Target, a HicB family antitoxin of a type II toxin-antitoxin system from Bacteroidota: MKRIVAIIEKTETGYCAYVPEFDFCGTVGNSMLEIRTNLIEAISLFLEDSSGDKADRLGVYKEAMEFDFRMDVSDFFQLHNPVKQSLIAKKAGINPSLLRQYARGIKHPGVNQALKIEKAIHQLGRELLQVRF

Starting minibinder, 76 residues: QSENLSIQELYAKLAELMKAGASAKEMQAFYKLVKDNKARLLAANKGKEEEKDVVRKTKMFQHLIPFINFRVELRQ

Co-folded model of the target and the binder:
Amino acid sequence: MKRIVAIIEKTETGYCAYVPEFDFCGTVGNSMLEIRTNLIEAISLFLEDSSGDKADRLGVYKEAMEFDFRMDVSDFFQLHNPVKQSLIAKKAGINPSLLRQYARGIKHPGVNQALKIEKAIHQLGRELLQVRF
Amino acid sequence: QSENLSIQELYAKLAELMKAGASAKEMQAFYKLVKDNKARLLAANKGKEEEKDVVRKTKMFQHLIPFINFRVELRQ
Repeated sequence: MKRIVAIIEKTETGYCAYVPEFDFCGTVGNSMLEIRTNLIEAISLFLEDSSGDKADRLGVYKEAMEFDFRMDVSDFFQLHNPVKQSLIAKKAGINPSLLRQYARGIKHPGVNQALKIEKAIHQLGRELLQVRF
Repeated sequence: QSENLSIQELYAKLAELMKAGASAKEMQAFYKLVKDNKARLLAANKGKEEEKDVVRKTKMFQHLIPFINFRVELRQ
């Protein structure tokens, strides 16, 4: 089985999901079960339309699909507003202006930038757990 | 547009909207364009070799249009 990375975005009205490795591969749903069902169909349609090259890279051929669901970076910052974006930018070594664009969804971080943000968030989490009253 | 569009032309328009970052107004117009052409395209291609491509792409639109609309609303 090949694991497929899918990015989830959530609002009050539901979810959307997309697959970063494929253009034109996204859907919506009101529950995670619906998202899984819709993603399976969307990916199948995309692979049939793309023919050859993309299917070989995933190794996904009418087998049960397994998903690795991840949070969109912009969702993290929107859910944790008023998170200290300048603190995260400093910890991650990322320009604060650029982090703001990522947080607002104006730009999307590449893999290296996303890892820097993830590590900074985890460092903050460890610091928060040290708090005692 | 009011023109009769091929399935390939509809797909190309969607690809442009995805790359350029469509507005809500542009997506509403595209949705109408798909609705205006879908029945004709399915009927005109029934029983033909191209029918599978038309069916596949119209199903892809059923996922992609709401997805793009969702993200347009989320980002505004």

The site comprised a strand surface of the target (including E9, C16, Y18 and F24 to V28) and a neighboring helix bearing E41, L45, E48 and D49. The binder lay across it with helix 3, while helix 1 reached target F24. All structures and outcomes here were computed, and none was measured.

The first variant changed R to N at position 71 and R to T at position 75, both in binder helix 3. Predicted affinity fell sharply from that of the starting design, the initial baseline. R71 had formed a salt bridge with target E9, whereas R75 had no lasting partner. The variant had no reliable bound structure, perhaps because neutral asparagine could not replace the charge pair.

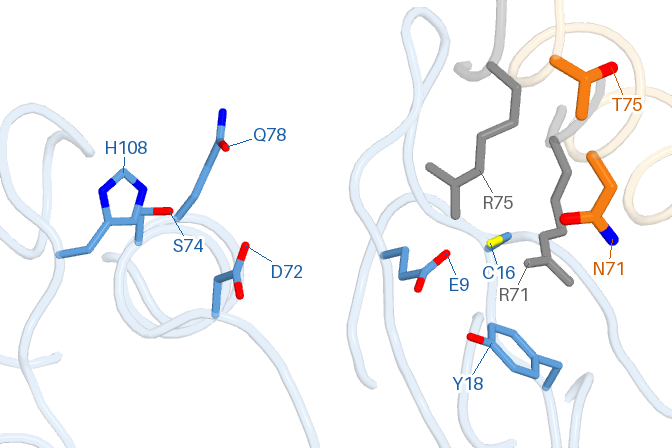
R to N at 71 and R to T at 75 near target E9, C16 and Y18, with old side chains gray, new ones orange and target residues blue. The close-ups each come from a single predicted structure, whose polar contacts are dashed; the discussion ignores those that don't recur across predictions.

With R to E at position 56 and L to G at position 64, the predicted effect was strongly negative, and the binder's placement became uncertain. R56 had paired with target D49 and lain against L45 and E48, while L64 had covered target F24 and G26. Glutamate probably faced repulsion, and glycine both removes a nonpolar surface and tends to weaken helices.

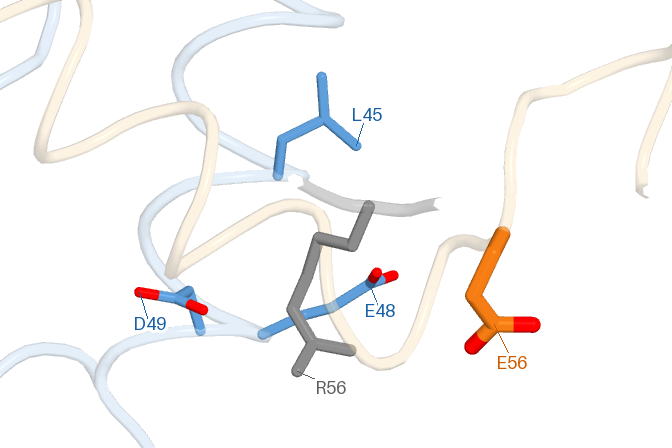
R to E at 56, overlaid on the baseline pose, with target L45, E48 and D49.

Substituting H to S at position 63 and R to S at position 71 made the binder far less likely to bind, by the model. H63, midway along helix 3, had hydrogen-bonded to target T27 and E41 and nestled against N38 and A42. No dependable complex emerged, and serine was probably too short to stand in at either position.

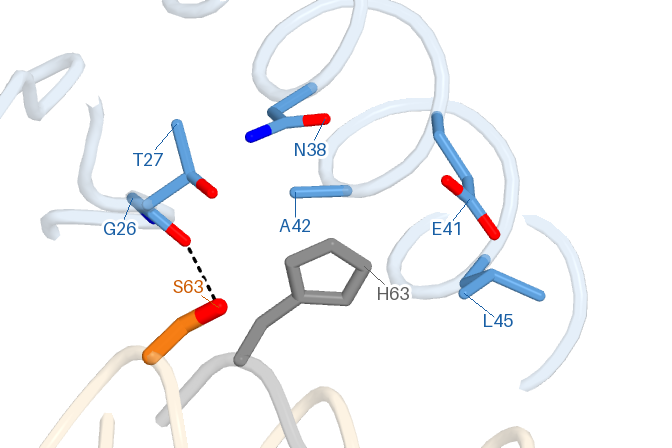
H to S at 63 with target T27, N38, E41 and A42.

M to Y at position 60, together with H to K at position 63, was predicted to destabilize the complex greatly. Flexible M60 had rested on target L45 and D49. A rigid ring may have fitted poorly there, and lysine lacks histidine's compact hydrogen-bonding ring, but without a credible binding geometry neither idea could be checked.

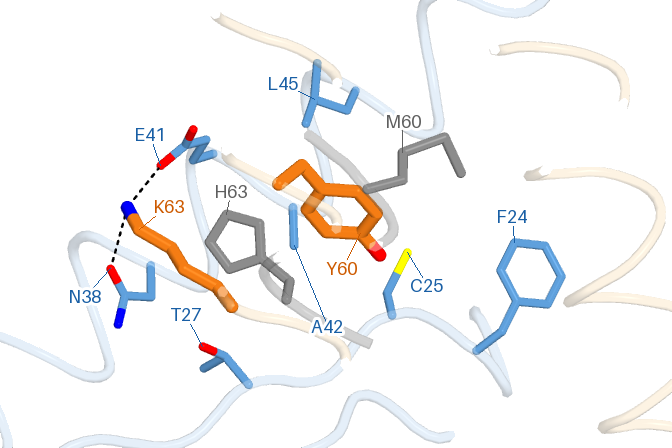
M to Y at 60 and H to K at 63 with target F24, T27, E41 and L45.

The next variant carried K to R at position 59 and L to S at position 64. Predicted affinity dropped steeply, and the model settled on no clear arrangement. K59 had leaned on target L45. Since arginine preserved its charge and long chain, the likelier cause was the loss of leucine beside target F24.

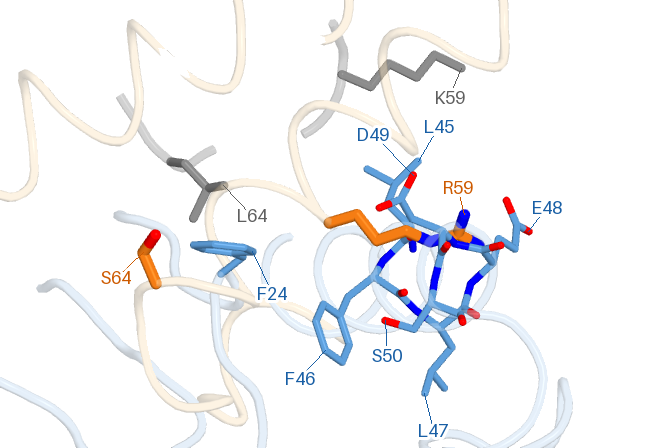
K to R at 59 and L to S at 64, overlaid on the baseline pose, with target F24 and L45.

For D to E at position 53 and F to M at position 67, the predicted effect was negative. D53 had sat near the like charge of target D49, and E53 made no persistent contact. F67 had spanned target C16, Y18, G26 and T27, and methionine kept all but C16, suggesting that a flat ring covered the strands better. Binder R71 gained target Y18, but K57 lost its salt bridge to target D49.

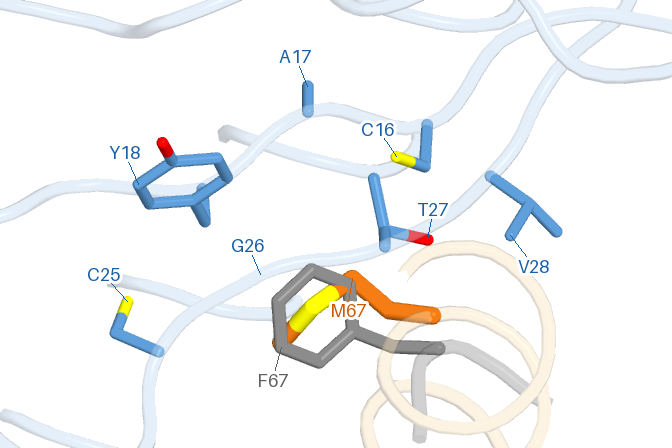
F to M at 67 with target C16, Y18, G26 and T27.

F to A at position 70 and R to K at position 71 raised predicted affinity, and this variant became the baseline. F70 had lain on target T11 and V28, while alanine touched T11 and C16. Lysine retained the salt bridge with target E9. Smaller side chains may have let helix 3 seat more comfortably, though neither substitution was tested alone.

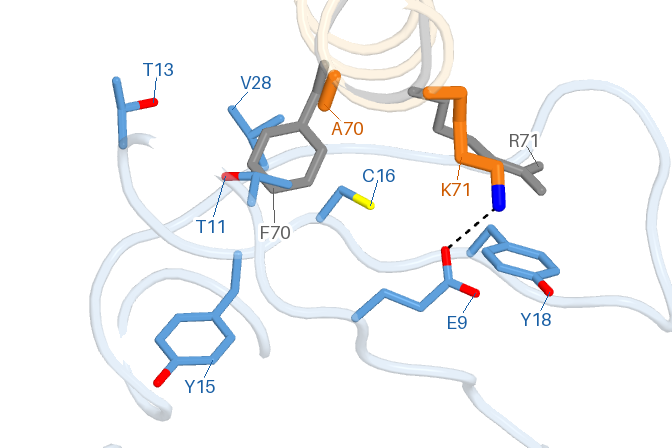
F to A at 70 and R to K at 71 with target E9, T11, C16 and V28.

Changing Y to M at position 11, in helix 1, and L to H at position 74, near the end of helix 3, lowered predicted affinity. Methionine met target F24 as tyrosine had. Histidine traded leucine's packing on target E9 for a hydrogen bond to the backbone of target K10, and binder A70 left target C16. The new bond apparently did not make up for the altered packing.

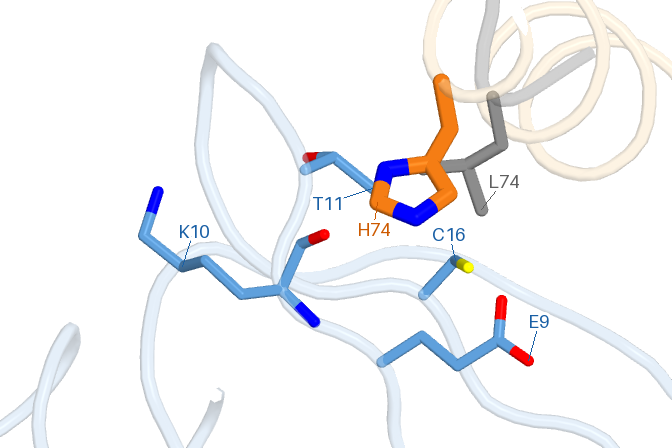
L to H at 74 with target E9, K10 and T11.

A variant with A to G at position 15 and F to D at position 67 was much less likely to bind, by the model, which could not place it with confidence. Binder A15 had touched target F24 from helix 1. Glycine removed that methyl group, and aspartate put a charge where the ring had covered target C16 to Y18, G26 and T27, probably at a high cost in desolvation.

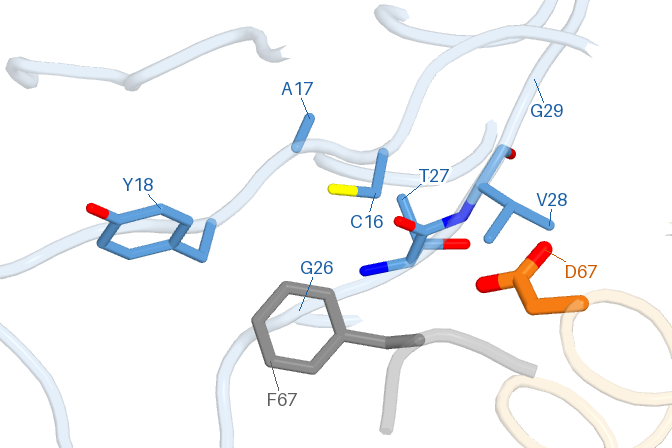
F to D at 67, overlaid on the baseline pose, with target C16, Y18, G26 and T27.

R to I at position 56 and K to H at position 57 were predicted to destabilize the complex severely. Isoleucine still lay against target L45 and E48, but the salt bridges from both positions to target D49 disappeared, with histidine only grazing it. Nonpolar contact seemed a poor replacement for positive charge beside this acidic helix.

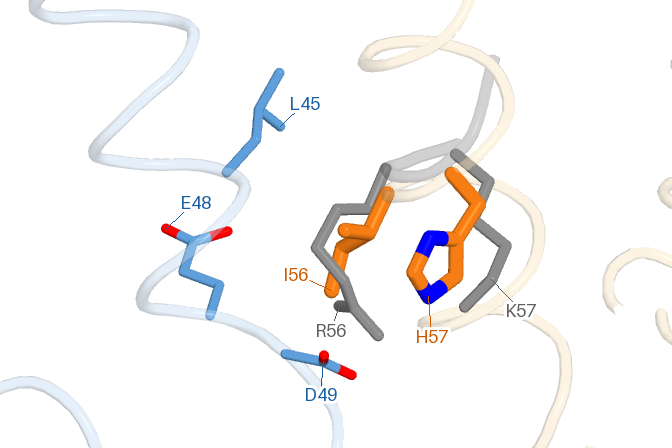
R to I at 56 and K to H at 57 with target L45, E48 and D49.

After M to N at position 18 and F to K at position 67, predicted affinity fell a long way. Binder M18, in helix 1, had rested on target F24. No trustworthy complex remained to inspect, but both substitutions put polar groups where nonpolar side chains had shielded the target's strands.

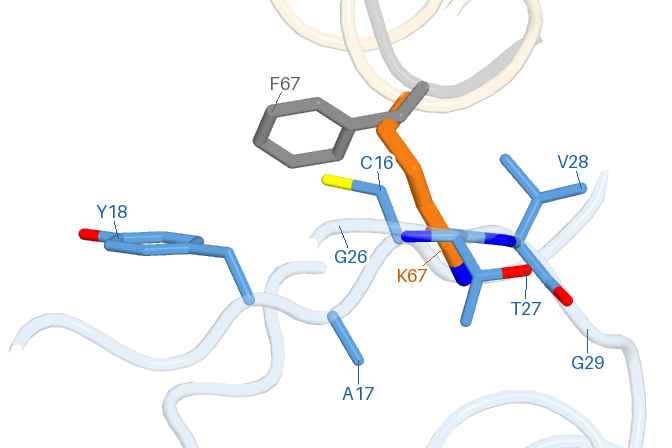
F to K at 67, overlaid on the baseline pose, with target C16, Y18, G26 and T27.

R to E at position 56, now with K to R at position 71, had a large negative predicted effect. Glutamate stayed against target L45 but lost the D49 salt bridge and approached the like charge of target E48. R71 kept the bridge to target E9 and added contacts with C16 and Y18. The charge reversal was a plausible cause, although arginine may have contributed.

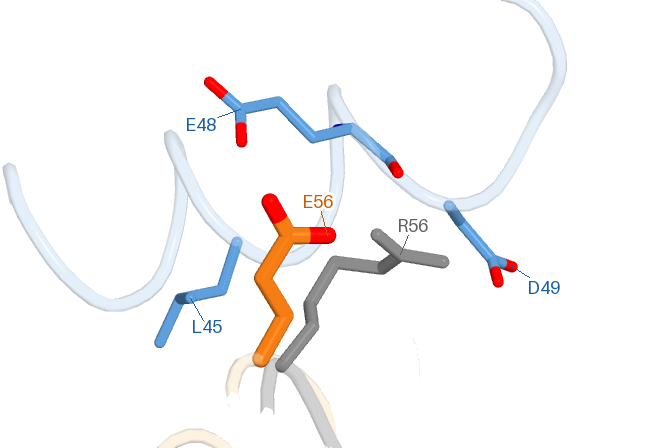
R to E at 56 with target L45, E48 and D49.

V to A at position 34, in helix 2, and D to N at position 53 were predicted to stabilize the complex, and the baseline took on both. Position 34 had no regular target contact before or after. Asparagine removed the negative charge near target D49, plausibly relieving repulsion, though its share was not isolated. Helix 1 also changed partners: binder Q8 hydrogen-bonded to target D49, and binder Y11 moved from target F24 to C25 and F46.

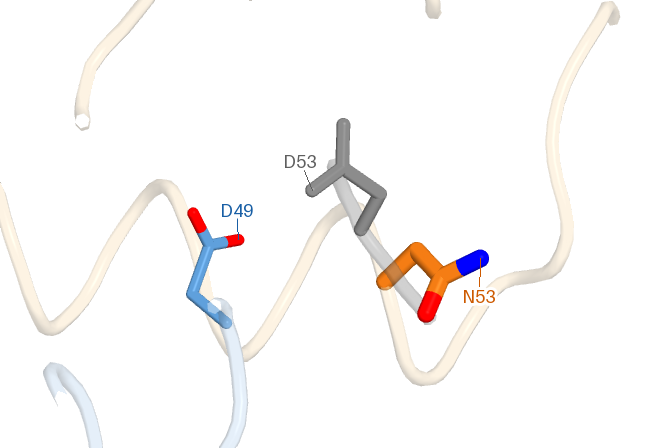
D to N at 53 with target D49.

Reverting A to F at position 70 and K to R at position 71 cut predicted affinity sharply. Phenylalanine left target C16 for T11 and V28, and arginine still paired with target E9. The new contacts of binder Q8 and Y11 vanished, suggesting that bulk at this end of helix 3 changed how the whole binder sat.

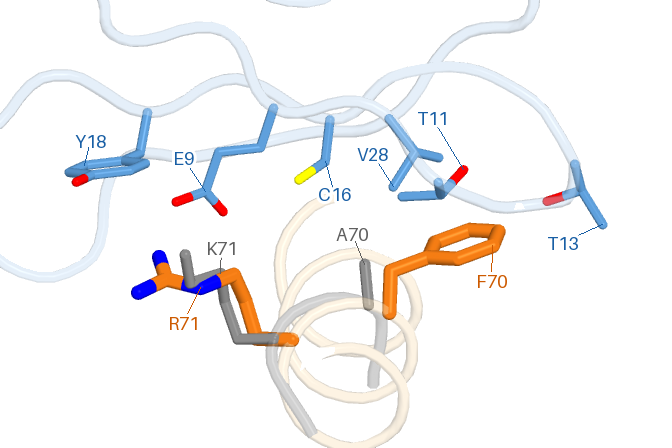
A to F at 70 and K to R at 71 with target E9, T11, C16 and V28.

The variant with Y to M at position 11 and M to G at position 18 was far less likely to bind, by the model. Methionine at 11 kept target C25 but not F46. Glycine at 18 lost target Y18 and scarcely reached F24. Helix 1 probably needed larger side chains to meet these aromatic residues.

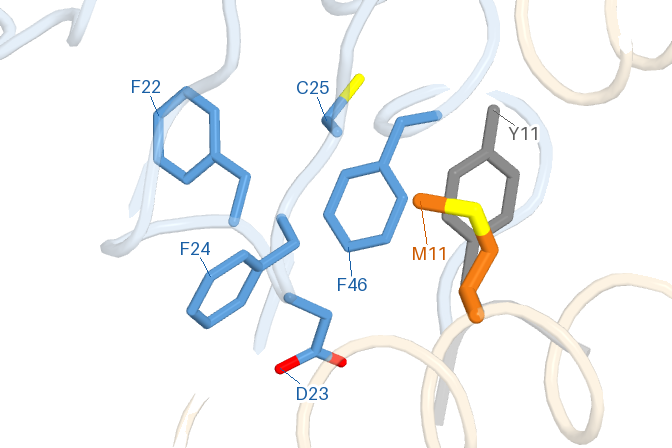
Y to M at 11 with target F24, C25 and F46.

With F to L at position 67 and K to N at position 71, predicted affinity fell markedly. Leucine held target C16 and G26 but gave up Y18 and T27, and asparagine lost the salt bridge to target E9. Reduced coverage and lost charge may both have counted.

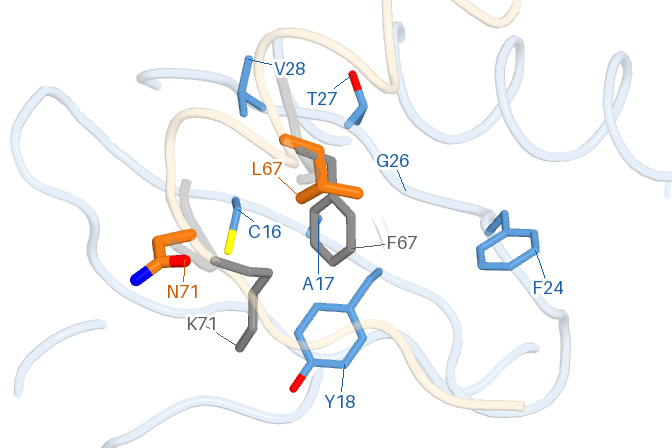
F to L at 67 and K to N at 71 with target C16, Y18, G26 and T27.

The best design thus carried A34, N53, A70 and K71. It had a confidently modelled interface and far higher predicted affinity than the start.

Final sequence: QSENLSIQELYAKLAELMKAGASAKEMQAFYKLAKDNKARLLAANKGKEEEKNVVRKTKMFQHLIPFINAKVELRQ

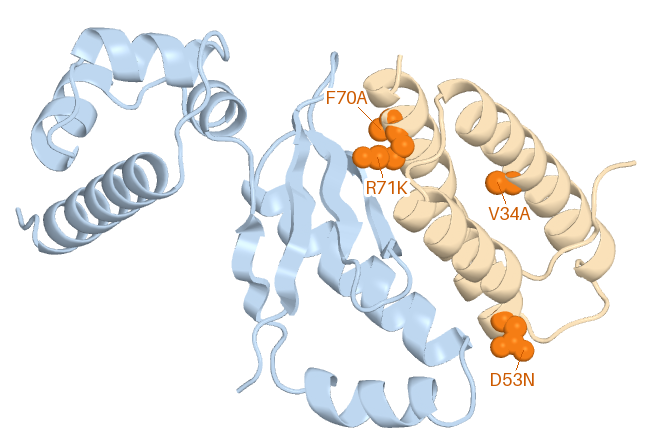
The final complex, with the target pale blue, the binder pale orange and side chains that differ from the start as orange spheres.

Because substitutions came in pairs, preferences at single positions remained inferences. The predictions favored phenylalanine at binder position 67 over the target's strands, histidine at 63 between target T27 and E41, and nonpolar side chains at 60, 64 and 74. In helix 1, they favored Y11 against target C25 and F46, A15 and M18 on target F24, and Q8 bonding to target D49.

Around this core, the predictions favored arginine at binder position 56 for target D49, a neutral residue at 53, and alanine at 70 combined with lysine at 71 for target E9. They argued against acidic side chains near target E48 and D49, charged or smaller residues at binder position 67, glycine in the contacting helices, and the bulky pairing of F70 with R71.